Substitutions in a minibinder designed against PdeM

The starting design was a 77-residue helical minibinder that lay with its second helix and the following loop across strands of its target, the ligase-associated DNA damage response endonuclease PdeM from Alphaproteobacteria. All structures and outcomes described here were computed, and none came from an assay.

Target sequence: MTALRKNKQTTHEIELAGQLALLDLSGGLYLPAHDALLVADLHFEKGSSFARRGMMLPPYDTRETLDALVDVVARFNPRAVVALGDSFHDVGGPDRLGDEERSTLSGVQSGRDWVWVTGNHDRILPESIGGQVVEQMRLGSLILRHEPAAGEQAEVAGHLHPVGKVVMRGRATRRRCFLTDGKRCIMPALGAYAGGLNACDAAFKPLFPSGFTAHLIGTERIFAIAKSMLCRD

Starting binder sequence: MDFYDLEEIAKNKELQESFINIFNLDFEEDPKEKVEYLKLILSSYGVDVDVDVDDASEENLEKLIKAFEELLESLAQ

Here is the predicted structure of the unmutated complex.
């Protein structure tokens, strides 16, 4: 394969703890062996949370995130969907969902096993949101949880919202990314960019003591970049 | 070069792949700038590829990419 060939890739294959995983342009991760789609850090109702506190911040459009979720679920048509925590930005977020958003969320869950892994902001979800709530779960060898644990060798987690920074021609490009060493994966936030943590941040060192590959999400494909070629802020 | 040592990159295939990916990400929506930049890099190493800087066709990009890959191979020695 010519490495400079412009080629549209909606997914990128990796090996993760001995099984095939598909990294998607949406920021989702699909596990074919389990017919399961993983998504992380949906942060529904972030914009309305900041507005209630009188802050003028870029809105987190719940509708936009829901549309991204519906799209990726439709493309994979998975038996199971697992949301890896912080699905709502604050504990009041579920009550602030409009009727149309609730209907959309119910519709995308229909006919599927839907699991909410608990995060910092959504430990308790009302029954009206649907799905099953767990603190963590296992799919084969992989442990699925919100916050990554040091020392895990077979895990998928979110929480940190990794962002890869690269510089070319004196110009910085920042993209949300997956981080993986082939054993564990830290997922990006699904949908709109949420101001994540630079992949060179010290928070990632204990999680990847031997380094990682960053899979940066471009417009039309995913770009694998070695840790040593990423830039700090 | 901006911040990359091509001779060091050429010695490691993982770094070669990463550099090419950084390059493709940076130019993802700028194919004419991609042609211009590839020609500049190649020319700085004495390699002149006869393609029009305003012609960002896939054929011309493939010519430039192939020449660049050959340059990396020569630098790896």
């Amino acid at each position: 394969m010519t490495a400079l060939r412009k080629n549209k890739q909606t997914t990128h294959e990796i090996e993760l703890a001995g099984q095939l995983a598909l990294l998607d342009l949406s920021g989702g991760l699909y596990l074919p062996a389990h017919d399961a789609l993983l998504v992380a850090d949906l942060h529904f109702e972030k914009g309305s949370s900041f507005a209630r506190r009188g802050m003028m911040l870029p809105p987190y459009d719940t509708r936009e995130t829901l549309d991204a979720l519906v799209d990726v679920v439709a493309r994979f048509n998975p038996r199971a969907v697992v949301a890896l925590g912080d699905s709502f930005h604050d504990v009041g977020g579920p009550d602030r969902l409009g009727d149309e958003e609730r209907s959309t969320l119910s519709g995308v869950q229909s006919g599927r096993d839907w699991v909410w892994v608990t995060g910092n902001h959504d430990r308790i979800l009302p029954e009206s949101i649907g799905g099953q709530v767990v603190e963590q779960m296992r799919l084969g060898s992989l442990i699925l949880r919100h916050e990554p644990a040091a020392g895990e060798q077979a895990e998928v987690a979110g929480h940190l919202h990794p962002v890869g920074k690269v510089v070319m021609r004196g110009r910085a490009t920042r993209r949300r990314c997956f981080l993986t060493d082939g054993k564990r994966c830290i997922m990006p936030a699904l949908g709109a960019y949420a101001g994540g943590l630079n992949a060179c941040d010290a928070a990632f060192k204990p999680l990847f003591p031997s380094g990682f590959t960053a899979h940066l999400i471009g417009t039309e494909r995913i770009f694998a970049i070695a840790k040593s070629m990423l830039c700090r802020d | 070069m901006d911040f990359y040592d091509l001779e060091e990159i050429a010695k490691n295939k993982e770094l070669q792949e990463s550099f090419i990916n950084i390059f493709n990400l940076d130019f993802e929506e700028d194919p004419k700038e991609k042609v211009e930049y590839l020609k500049l890099i190649l020319s700085s190493y004495g390699v002149d590829v006869d393609v029009d800087v305003d012609d960002a066709s896939e054929e011309n990009l493939e010519k430039l990419i192939k020449a660049f890959e050959e340059l990396l191979e020569s630098l790896a020695q």

Binder I22 sat among target V166, M168, I225 and M229, while binder S18 and N21 hydrogen-bonded to the target backbone at A226 and A224. In the loop, binder L25 rested against target T173, R175, L216 and F223, and binder D26 formed a salt bridge with target R169. Every substitution was made in the binder, on the best design so far, here called the parent sequence.

Due to S18I/I65D, tried in the first round, the predicted interaction was severely undermined. No reliable pose emerged. Isoleucine lacks the hydroxyl of S18, which had bonded to target A226, and aspartate put a charge where I65 had touched target L4. Either could have been responsible.

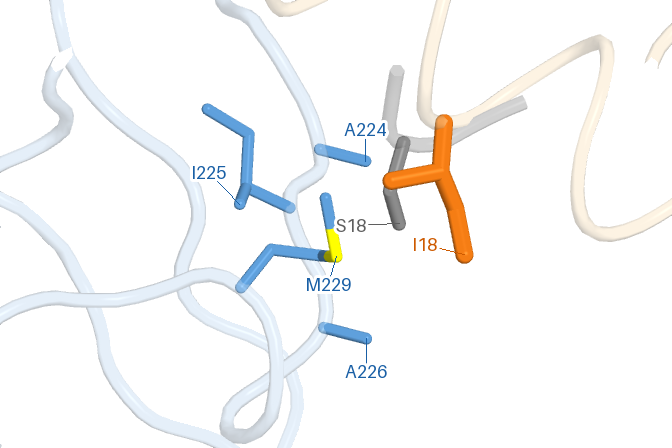
S18I beside target A224, I225, A226 and M229, with the old side chain gray, the new one orange and target residues blue. These views use one predicted model apiece and draw its polar contacts as dashes; the text counts only contacts that most of the models share.

In the second round, there was reason to expect that L15K/E28Y/E69M made binding neither stronger nor weaker, and the parent sequence was kept. K15 still lay against target M229, plausibly through its aliphatic stem, while M69 lost the contact with target T2. Y28 gave up hydrogen bonds to target T219 and E220 and rested on R171. Binder D26 traded its salt bridge for hydrogen bonds to T219, which may have compensated.

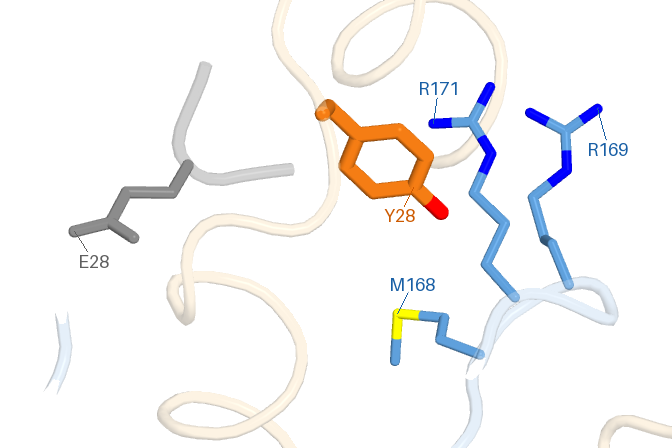
E28Y with target M168, R169 and R171, the old binder overlaid on the new pose.

In the N21L/K34G/I65L variant of the third round, predicted recognition of the target was far poorer, with no credible placement. Leucine cannot reproduce an amide's hydrogen bond, such as that from N21 to target A224, and glycine may have loosened the third helix. I65L was a milder change beside target L4, but the effects could not be separated.

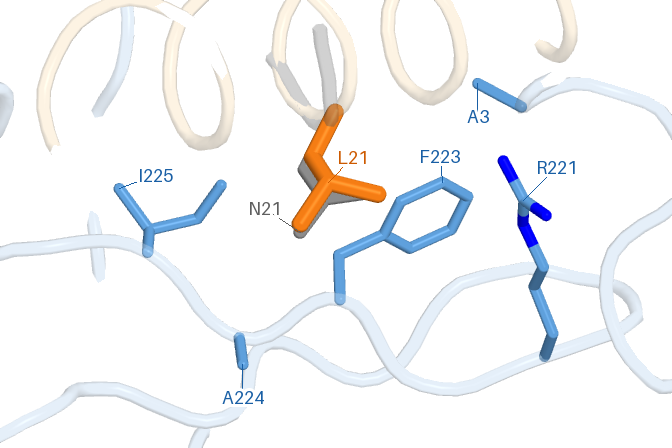
N21L with target A3, R221, F223, A224 and I225.

In the fourth round, I20L/I22R/E33A was highly unfavorable for predicted binding. The model found no dependable complex. Arginine brought a long, charged side chain to the hydrophobic site of I22, a likely penalty, although alanine also removed the salt bridge from E33 to target R169, and I20 had touched target A3 and L4.

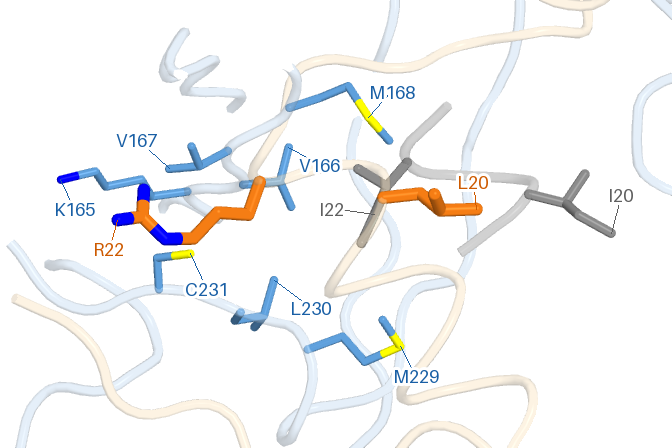
I22R and I20L overlaid on the earlier pose, with target residues including V166, M168 and M229.

The notable feature of M1S/F3D/E62Q, in the fifth round, was that it strengthened the modelled interaction, and this variant became the parent sequence. None of the new residues held a steady target contact, and of the old ones only E62 had grazed the target, at R5. The contacts did not explain the gain.

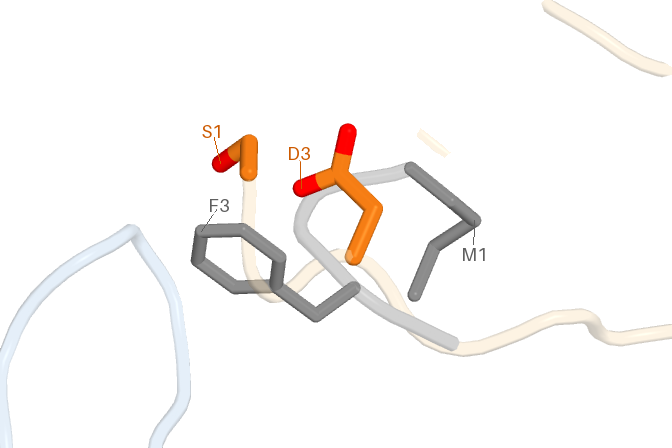
M1S and F3D, the old binder overlaid on the new pose, with no target residue close enough to draw.

In the sixth round, the E14H/E29R variant seemed, by prediction, to bind far less strongly than the parent sequence. Its position on the target was uncertain. E14 had lain against target A226, and E29 had hydrogen-bonded to target T219. Replacing two acids, one with arginine, may have been costly near a surface bearing R169, R171 and R175.

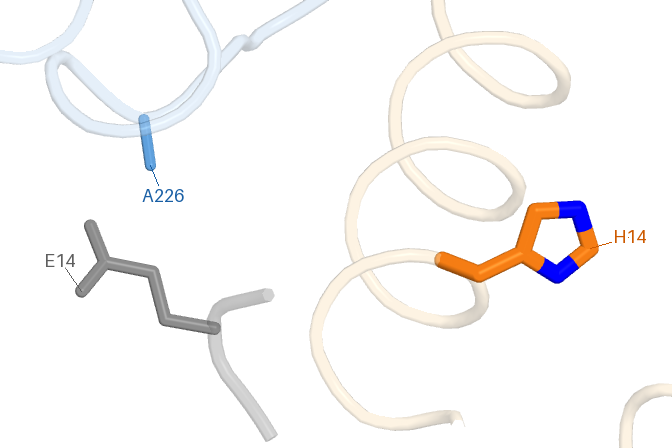
E14H overlaid on the earlier pose, beside target A226.

Due to F27Y/Y37N, in the seventh round, the computed interaction was badly weakened, leaving no trustworthy pose. Both original rings had leaned on target R169, and aromatic faces suit arginine's flat, charged end. Asparagine removed one ring and tyrosine added a hydroxyl to the other, so either might have disturbed this arrangement.

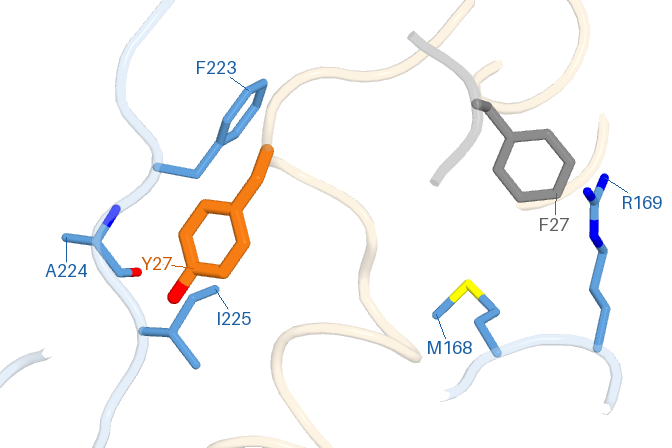
F27Y overlaid on the earlier pose, with target M168, R169, F223, A224 and I225.

In the eighth round, N21F/I22F/L25M was expected to make binding much weaker. No convincing complex formed in the model. N21F removed the bond to target A224, I22F placed a ring where a smaller residue had fitted between M168 and I225, and L25M altered the shape presented to F223. Hydrophobic character alone was apparently insufficient.

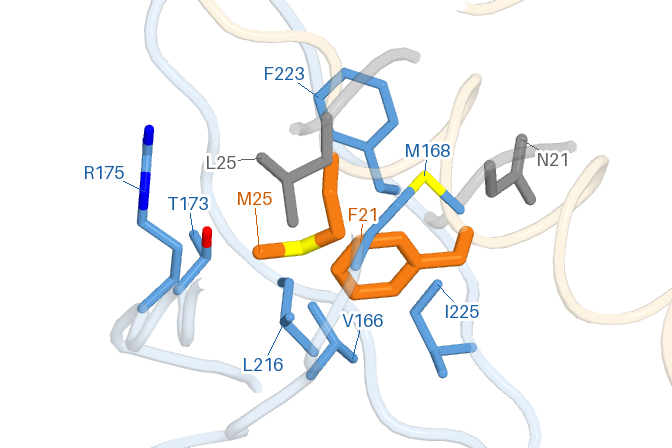
N21F and L25M overlaid on the earlier pose, with target residues including T173, L216 and F223.

In the L15M/E33V/Y37S variant of the ninth round, modelled recognition was much poorer. M15 kept the contact with target M229, but V33 and S37 scarcely reached target R169, where a salt bridge and an aromatic contact had been. Binder E29 also lost its bond to target T219. The weakened hold on R169 offered the likeliest explanation.

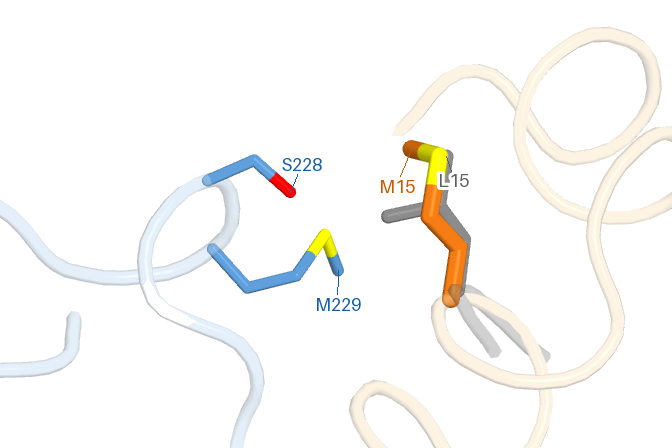
L15M beside target S228 and M229.

In the tenth round, F23L/L40E/V53P was favorable for predicted binding and was carried forward. L23 touched target M168 as F23 had, suggesting that a ring was unnecessary there. Positions 40 and 53 had no steady target contact before or after, and binder E28 lost one hydrogen bond to target T219. The source of the improvement was not evident from these contacts.

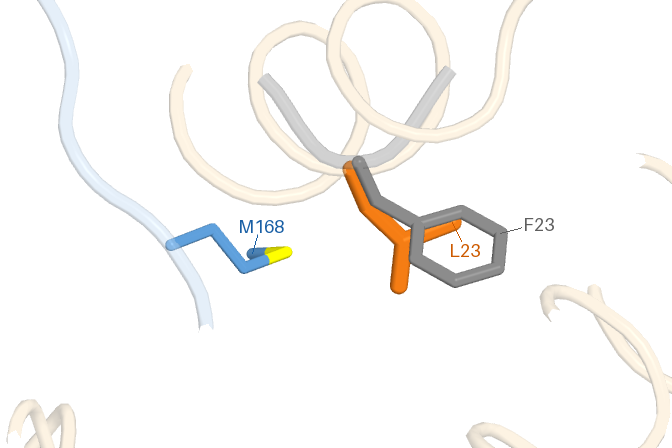
F23L beside target M168.

The main finding for S18V/F19I/F27Y, in the eleventh round, was that it greatly weakened the predicted interaction. The binder could not be placed reliably. As in the first round, a branched hydrophobic residue replaced the serine bonded to target A226. However, F19I also removed a ring from target M168 and M229, and F27Y, beside R169, had appeared in an earlier loss.

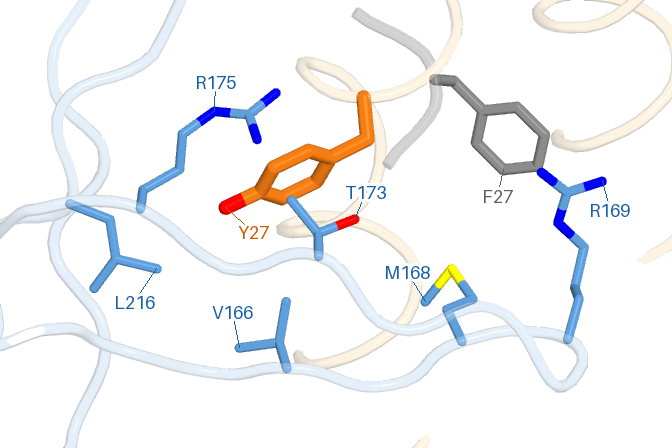
F27Y overlaid on the earlier pose, with target residues including V166, M168 and R169.

In the twelfth round, the E14R/F19Y/I22L variant appeared in the model to bind about as strongly as the parent sequence, which was retained. R14 exchanged contact with target A226 for a hydrogen bond to T213, so an acid was evidently dispensable there. Y19 stayed against target M168 and M229, and L22 kept the contacts of I22 except I225. Preserving the ring at 19 and the aliphatic volume at 22 probably preserved the fit.

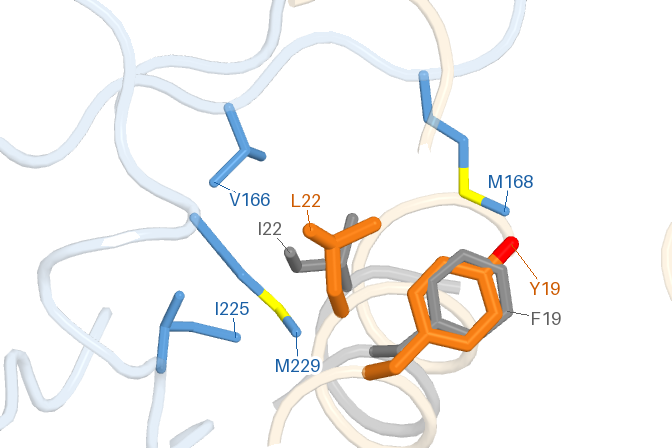
I22L and F19Y with target V166, M168, I225 and M229.

Due to Y4W/L25N/F27V, in the thirteenth round, the predicted interaction deteriorated sharply, and no pose was dependable. Y4 had bonded to the backbone of target V167, and tryptophan is larger and lacks its hydroxyl. Asparagine made position 25 polar beside target L216 and F223, while valine removed a ring from R169. Any of the three could have contributed.

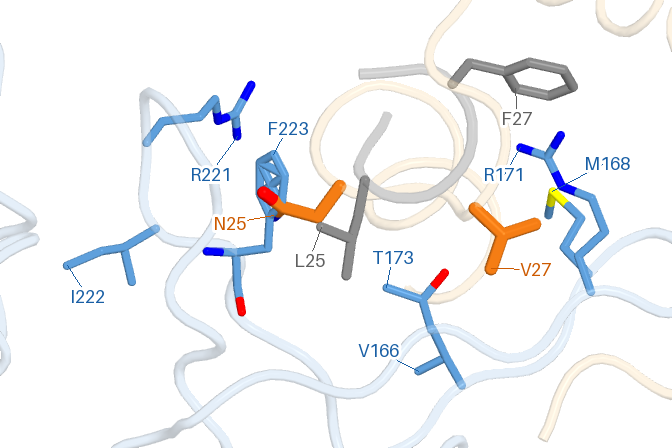
L25N and F27V overlaid on the earlier pose, with target residues including V166, T173 and F223.

In the fourteenth round, F19Y/L25E/E33D gave reason to expect much weaker binding. The complex again lacked a reliable pose. Since F19Y had been tolerated in other company, suspicion fell on L25E, which set a charge against target L216 and F223, and on E33D, which shortened the acid reaching for R169.

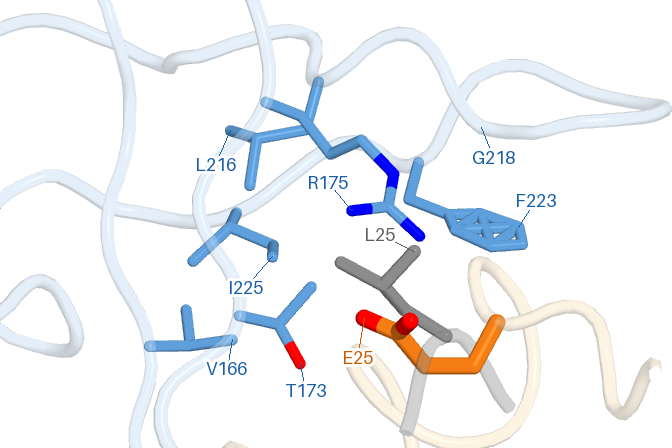
L25E overlaid on the earlier pose, with target residues including T173, R175, L216 and F223.

In the E17Y/E28K variant of the fifteenth round, computed recognition was poorer. Y17 only brushed target A224, and K28 kept none of the contacts of E28 with target G218, T219, E220 and F223. Binder D26 also lost its salt bridge to target R169. Similar losses had been tolerated with E28Y, perhaps because that variant gained replacement contacts.

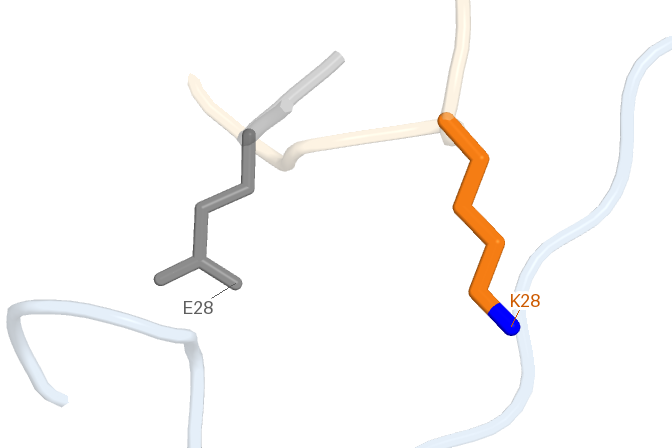
E28K, the old binder overlaid on the new pose, with no target residue close enough to draw.

In the sixteenth round, D54K/K63I was favorable for modelled binding and was adopted. Neither position held a steady target contact before or after. Elsewhere, binder E14 gained a hydrogen bond to target T213 and F27 reached V166 and V167, while binder F19 and D26 left target M168 and L25 left L216. Any effect was presumably indirect.

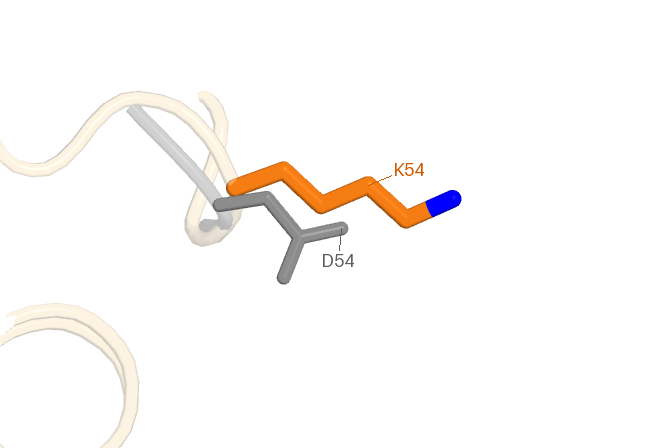
D54K, the old binder overlaid on the new pose, with no target residue close enough to draw.

This variant was the best overall, with a confidently modelled interface and far better predicted binding than the starting design. It combined M1S/F3D/E62Q, F23L/L40E/V53P and D54K/K63I.

Final binder sequence: SDDYDLEEIAKNKELQESFINILNLDFEEDPKEKVEYLKEILSSYGVDVDVDPKDASEENLQILIKAFEELLESLAQ

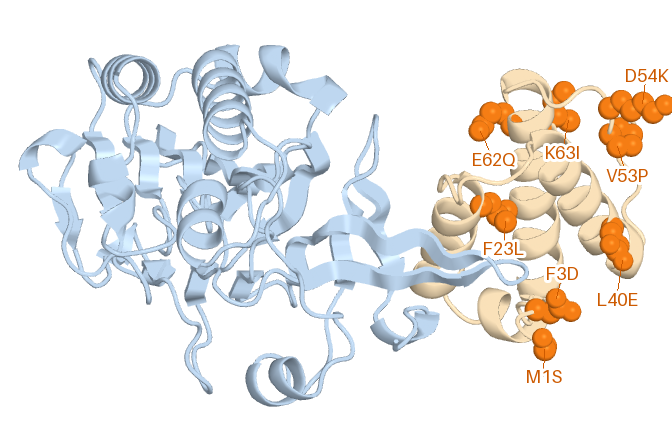
The final complex, with the target pale blue, the binder pale orange and side chains that differ from the start as orange spheres.

In the final model, the second helix still lay against target I225 and M229, but the loop sat differently. Binder F27 was surrounded by target V166 to M168 and R171 to T173, and the backbone of binder D26 and E28 bonded to target R171, T173 and R175. Binder D2 bonded to the target backbone at R169 and G170, and the early salt bridges to R169 were no longer seen.

The predictions favored a binder that covered the target's hydrophobic patch and hydrogen-bonded to the backbone beside it. In binder numbering, this meant isoleucine or leucine at 22, phenylalanine or tyrosine at 19, leucine at 25, and the rings of F27 and Y37 near target M168. Y4, S18 and N21 supplied the bonds to target V167, A226 and A224. Positions 14, 15 and 23 tolerated some change, and the gains came mostly with substitutions away from the contact surface. The predictions disfavored variants with charge or a bulky ring at 22, polar residues at 25, hydrophobic replacements at 18 or 21, or small residues at 37, although each such substitution was only tried alongside others.